The target is the TusC homolog of Aliivibrio fischeri, or possibly one domain of it. Its site is a largely helical surface where hydrophobic side chains lie among charged, mostly acidic ones.

Target sequence: MNRLGFVFQSAPHSTSKGREGLDAILAASAYSEDIQIFFIGDGVLQLLKNQEPEKILSRDYISGFKMLELYDLEEIFVCQNAMGNRGIKEEYLLIDVDSISNKDINEKLSQCDQIMVF

The starting binder is an antibody Fv: VH: EVQLVESGGGLVKPGGSLRLSCAASGFTFSKVVMHWVRQTPEKRLEWVATINHKGKYMYFPDSVKGRFTISRDNAKNSLYLQMNSLRAEDTAVYYCARGGYNKSGRNVLAMGVWGQGTTVTVSS VL: DIVMTQTPLSLSVTPGQPASISCKSSQRAGFSTSLNYLNWYLQKPGQSPQLLIYYASNRFSGVPDRFSGSGSGTDFTLKISRVEAEDVGVYYCMQTVNLLYTFGGGTKVEIK

Binder residues carry H: (heavy chain) or L: (light chain), target residues have no prefix, and numbering is sequential along each chain. Each variant is made from the parent, the best design so far. All structures and outcomes are computed, not measured.

## Variant 1

What do H:Y57M, H:Y59E, H:G105N and H:L109K do to the starting design?

Prediction: The variant is a poorer predicted binder. In the parent, H:Y57 rests on E69, H:Y59 on K66 and L70, and H:L109 on M67 and Y71. The variant cannot be placed reliably, so its contacts are unknown, but new charges may suit this partly hydrophobic surface badly.

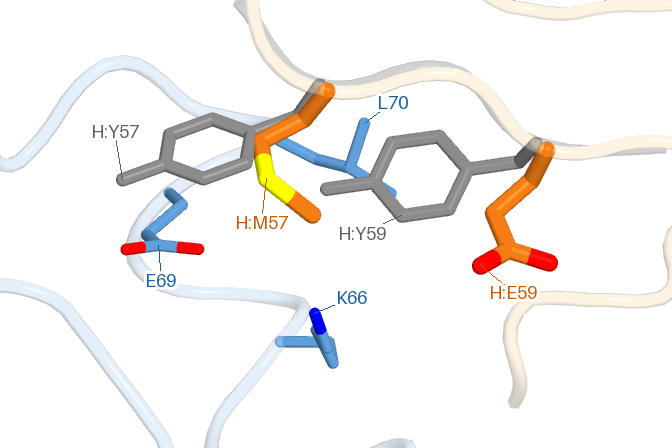
H:Y57M and H:Y59E near K66, E69 and L70, with old side chains gray, new ones orange and target residues blue. In every panel, a dashed line is a polar contact in that particular model; a bond that most other predictions lack is treated as absent in the text.

## Variant 2

How does the binder fare with H:Y57H, H:R106K, L:F31Y and L:N98Q?

Prediction: It comes out ahead and becomes the parent. In a shifted pose, H:H57 stays against E69 and adds a hydrogen bond to D96. L:Y31 lies on D23, L26 and A27, where phenylalanine met R19 and D23. These gains may outweigh fewer backbone bonds from H:K106, lost packing on D60 and two lost bonds to D23.

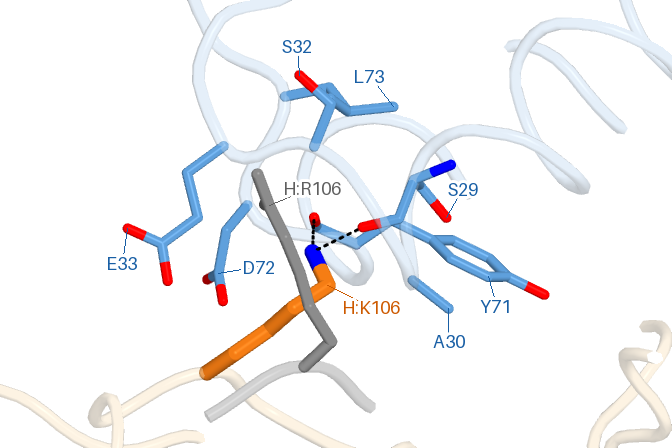
H:R106K beside S29, S32, E33 and Y71.

## Variant 3

What follows from H:H53Q, L:S32G, L:L35I and L:Y101F?

Prediction: This is expected to be a much stronger binder, and all four replacements pass into the new parent. H:Q53 rests against D72, whereas histidine only grazed E74. The L:G32 backbone and L:S34 now hydrogen-bond to D23, perhaps because glycine lets the loop curl around the carboxylate. L:I35 keeps contact with A27, and L:F101 with M67. No single replacement can take the credit.

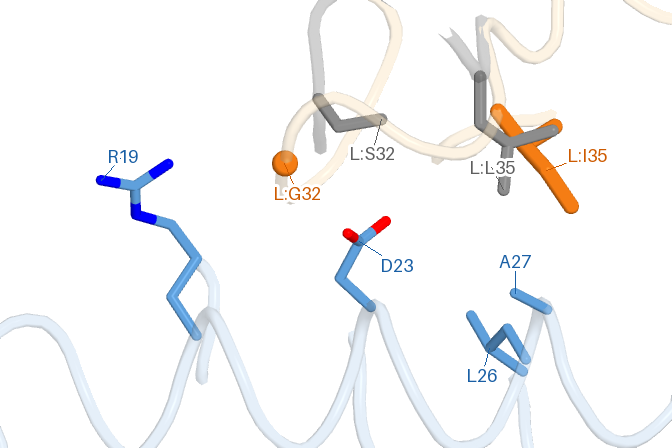
L:L35I and L:S32G near R19, D23, L26 and A27.

## Variant 4

Do L:S34R, L:Y37L and L:V97Y help or hurt?

Prediction: The variant falls far behind, and the parent stays. L:R34 loses serine's bond to D23, and L:L37 leaves L26, which tyrosine covered. L:Y97 gains a bond to D60, apparently too little to compensate.

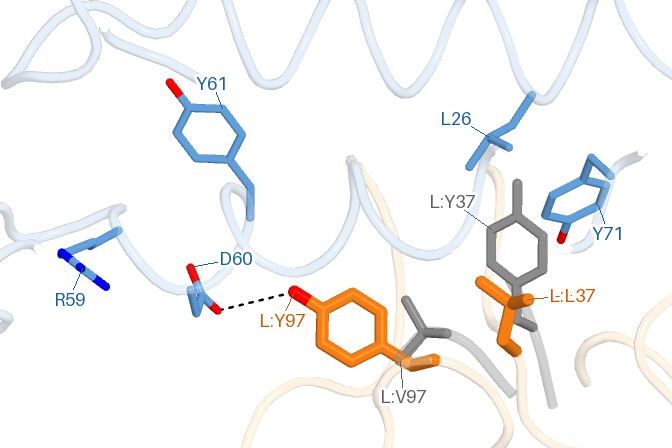
L:V97Y and L:Y37L with L26, D60 and Y71.

## Variant 5

What if H:Q53H, H:K106R, L:Y31F and L:F101Y restore four starting residues?

Prediction: By the model, binding is much less likely. The parent's H:Q53 meets D72, H:K106 pairs with E33, and L:Y31 now nestles among L22, D23, L26, Y61 and G64. No dependable pose emerges for the variant, so contacts cannot show which reversal matters.

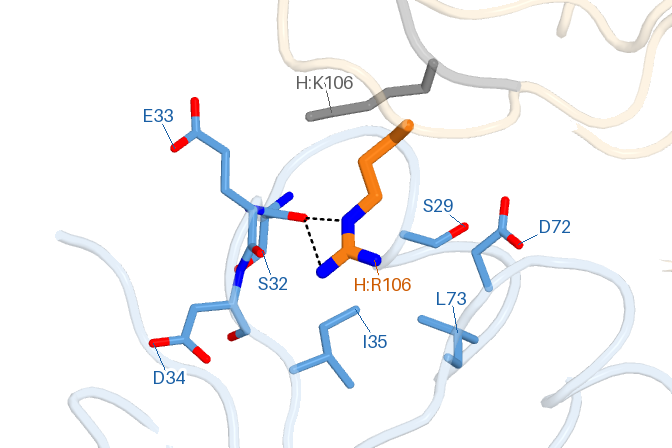
H:K106R near S29, S32, E33 and D72.

## Variant 6

Where do H:Q53W, L:Y31Q and L:G32K leave the design?

Prediction: It is a far poorer predicted binder. H:W53 still reaches D72, but L:Q31 trades the ring's broad packing for contact with only R19 and D23. Positions L:32 and L:34 both lose their bonds to D23, suggesting that the loop fits less well.

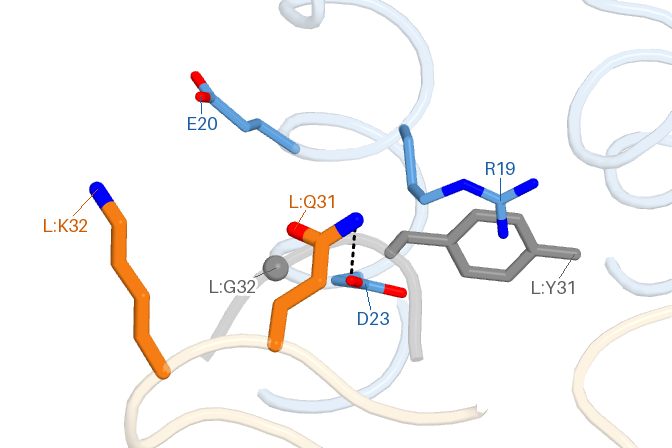
L:Y31Q and L:G32K beside R19, E20 and D23.

## Variant 7

What is the effect of H:Q53H, H:H57Y, L:G32S and L:F101Y?

Prediction: A much weaker binder is expected. The pose moves, and H:Y57 gains bonds to the backbone of L94 and D96. However, H:H53 leaves D72, L:S32 lacks glycine's bond to D23, and L:Y101 slips off M67. One richer patch seems not to repay losses across the site.

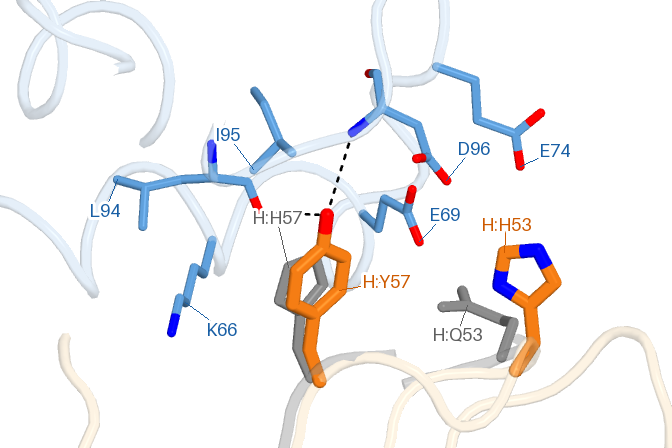
H:H57Y and H:Q53H with K66, E69, E74 and D96.

## Variant 8

How do H:S104F, H:K106N, L:Y37F and L:V97Q compare with the parent's residues?

Prediction: Together they come out far behind. H:F104 gains packing on the target's Y31, and L:F37 keeps L26. H:N106 swaps the E33 salt bridge for bonds to the target backbone, while L:Y31 loses L22 and its bond to R19. These mixed changes point to no single cause.

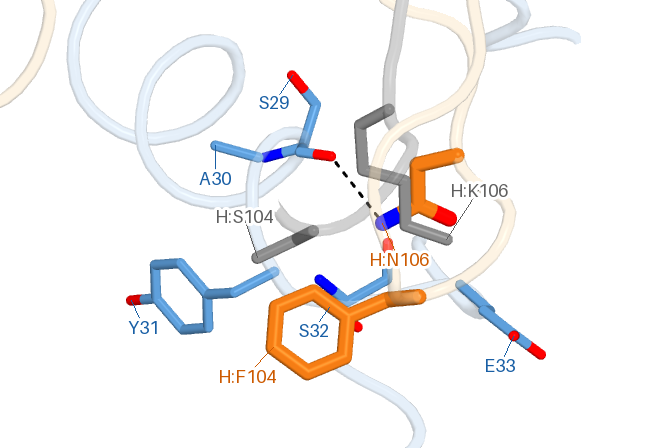
H:K106N and H:S104F along target residues S29 to E33.

## Variant 9

What happens with H:V33M, H:S104Y, H:K106T and L:Y31F?

Prediction: The model rates this variant less likely to bind. H:M33 keeps L70, and H:Y104 and H:T106 meet A30, though the E33 salt bridge goes. In the altered pose, L:F31 touches only R19. Tyrosine's hydroxyl may help seat the ring, but its effect is not isolated.

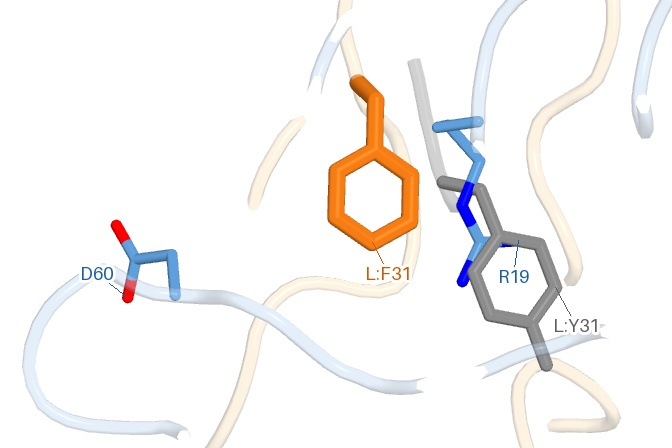
L:Y31F near R19 and D60.

## Variant 10

What do H:K56N, L:A29L and L:Y31L bring?

Prediction: They give a much poorer predicted binder. Neutral H:N56 loses the salt bridge to D96, and L:L29, like alanine, makes no lasting contact. L:L31 retains L22 and D23 but not L26, Y61 or G64, plausibly because leucine lacks the ring's reach.

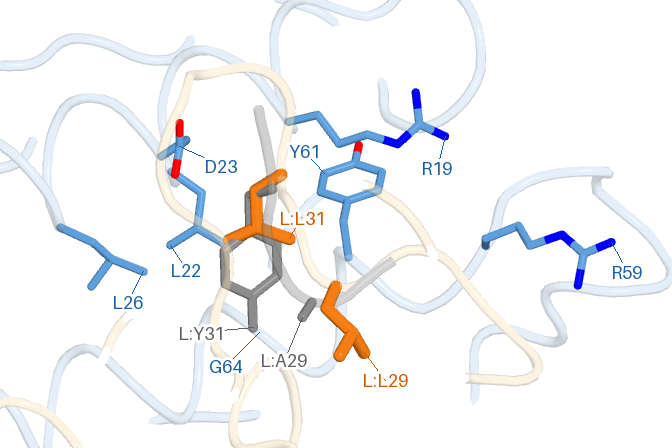
L:Y31L and L:A29L with L22, D23, L26 and Y61.

## Variant 11

How does the design respond to H:S104L, H:K106G and L:V97I?

Prediction: It comes out about level, and the parent is kept. H:G106 gives up A30 and E33, and H:L104 finds no steady partner. As the pose shifts, L:I97 reaches R19 and H:K54 pairs with D72. Lysine at H:106 thus appears dispensable when other contacts form.

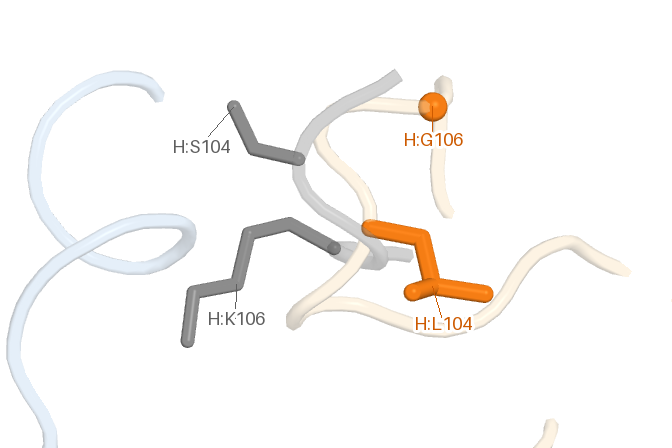
H:K106G and H:S104L, with no target residue close enough to draw.

## Variant 12

What comes of H:K106R, L:Y31L, L:I35L and L:Q98N?

Prediction: The result is expected to be a weaker binder. H:R106 keeps the E33 salt bridge, L:L35 keeps A27, and L:N98 bonds to the backbone of D60 and G64. But L:L31 covers only L22 and D23, and L:F101 leaves M67. The lost packing may outweigh the added hydrogen bonds.

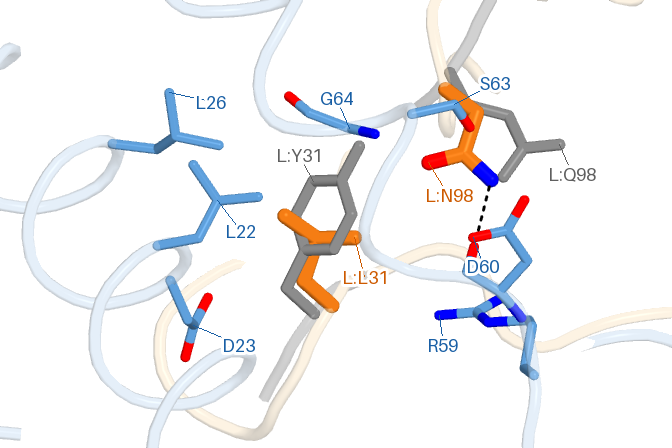
L:Y31L and L:Q98N near L22, D23, D60 and G64.

## Variant 13

Which way do H:Q53H, H:K106R, L:V97I and L:Q98N move the design?

Prediction: It lands far behind the parent. Hydrogen bonds multiply: H:H53 reaches D72 and E74, H:R106 the backbone around S32, and L:N98 both D60 and G64. Meanwhile the E33 salt bridge goes, H:Y59 leaves L70 and L:Y31 leaves L22. Surface hydrogen bonds may earn little because they replace bonds to water.

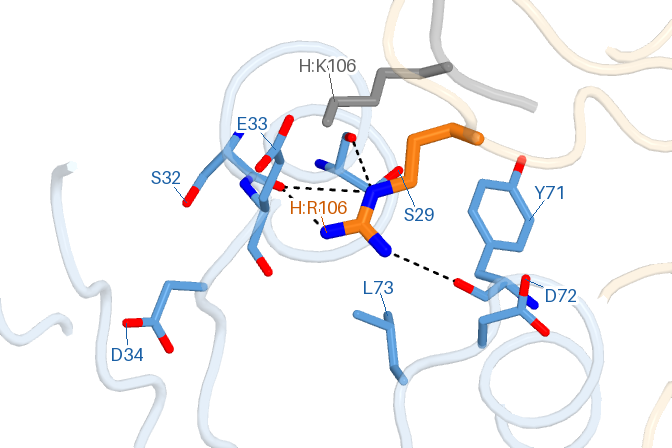
H:K106R among S29, S32, E33 and Y71.

## Variant 14

What changes with H:K54D, H:N107V, L:Y31L and L:T33E?

Prediction: Binding becomes less likely, by the model. H:D54 loses the E74 salt bridge, and L:E33 makes no stable contact where threonine brushed D23. Both may be repelled by the target's acids. In the shifted pose, H:V107 lies on Y71 and D72, but L:L31 misses L22, Y61 and G64.

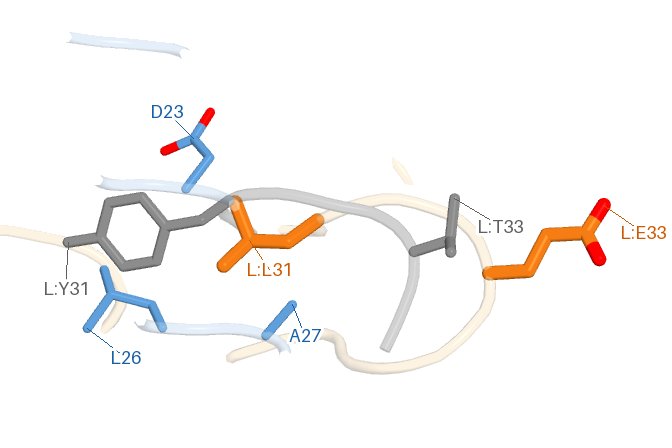
L:Y31L and L:T33E beside D23, L26 and A27.

## Variant 15

How about H:Q53H, L:Y31L, L:G32S and L:T33E?

Prediction: This is a far poorer predicted binder. The pose changes, and H:H53 bonds to E74 instead of resting on D72. L:L31 keeps only L26, and positions L:32 and L:34 lose their bonds to D23. The loop's hold on that helix seems largely undone.

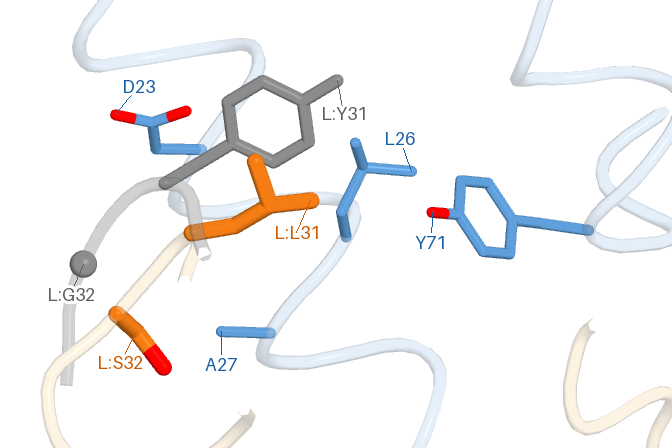
L:Y31L and L:G32S with D23, L26, A27 and Y71.

## Variant 16

What results from H:K54H, H:N102V and L:Y31R?

Prediction: The variant is expected to bind more weakly. With the binder repositioned, H:H54 trades the E74 salt bridge for a bond to D72, and H:V102 trades a bond to A30 for packing on Y71 and D72. L:R31 reaches D23 and D60 but leaves the leucines and approaches R19, whose like charge probably repels it.

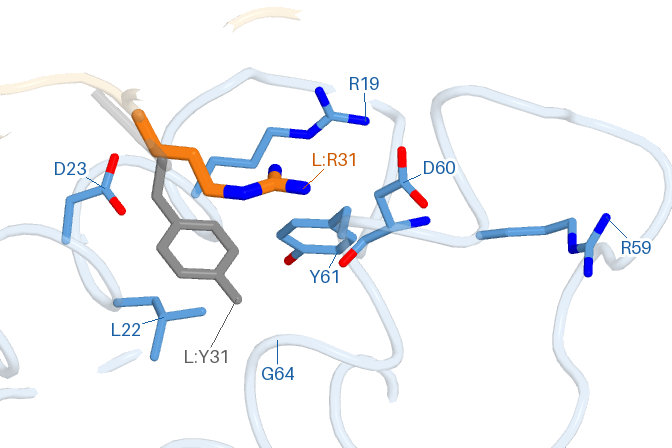
L:Y31R among R19, L22, D23 and D60.

## Variant 17

How do H:S104L, H:N107V and L:L99F fare?

Prediction: They make a better predicted binder and are carried forward. H:L104 lies against the target's Y31, which serine only skimmed. H:V107 exchanges a bond to the L70 backbone for packing on Y71, and L:F99 keeps M67 with a larger side chain. Added hydrophobic contact plausibly explains the gain, despite L:Y31 losing its backbone bond to R19.

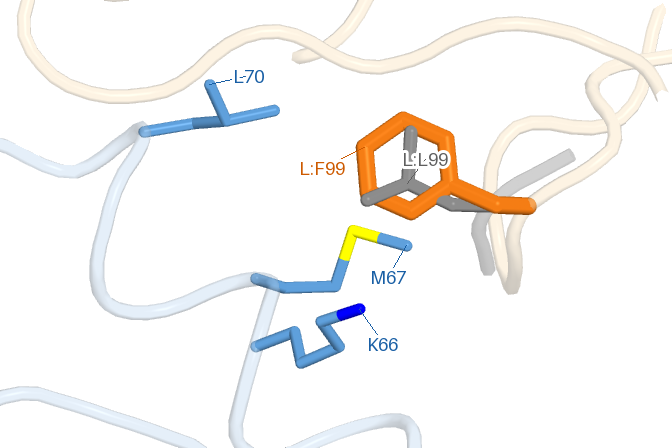
L:L99F beside K66, M67 and L70.

## What the target wants

Variant 17, which includes the replacements of variants 2 and 3, is best overall. It is expected to be a much stronger binder than the start, though its modelled interface is only moderately confident.

Final sequence: VH: EVQLVESGGGLVKPGGSLRLSCAASGFTFSKVVMHWVRQTPEKRLEWVATINQKGKHMYFPDSVKGRFTISRDNAKNSLYLQMNSLRAEDTAVYYCARGGYNKLGKVVLAMGVWGQGTTVTVSS VL: DIVMTQTPLSLSVTPGQPASISCKSSQRAGYGTSINYLNWYLQKPGQSPQLLIYYASNRFSGVPDRFSGSGSGTDFTLKISRVEAEDVGVYYCMQTVQFLFTFGGGTKVEIK

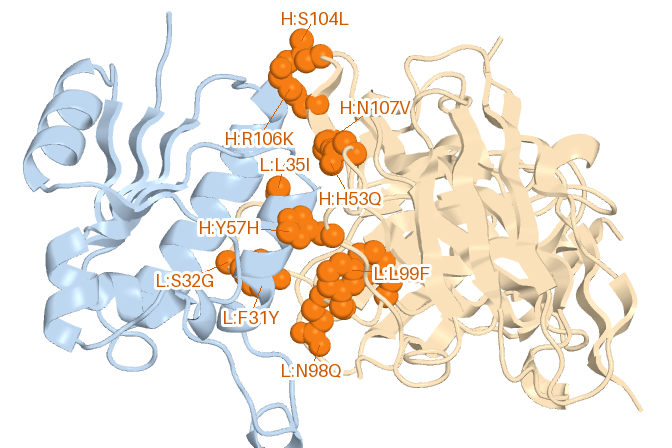
The final complex, with the target pale blue, the binder pale orange and side chains that differ from the start as orange spheres.

Replacements always come in groups here, so preferences at single positions are inferences. The predictions most consistently favor tyrosine at L:31, spanning L22, D23, L26, Y61 and G64. They also favor small residues after it, with L:G32, L:T33 and L:S34 offering backbone hydrogen bonds to D23.

Across the hydrophobic surface, they favor nonpolar or aromatic partners: L:Y37 on L26, L:F99 and L:F101 on M67, H:V33 and H:Y59 on L70, H:V107 and H:L109 on Y71, and H:L104 on the target's Y31. At the acidic edge, they favor glutamine at H:53 and lysines at H:54 and H:56, the lysines facing E74 and D96. H:K106 pairs with E33 but appears less essential.

The predictions argue against replacing L:Y31 or H:Q53, enlarging L:G32, putting acids near D23 or E74, and giving up packing merely to add hydrogen bonds.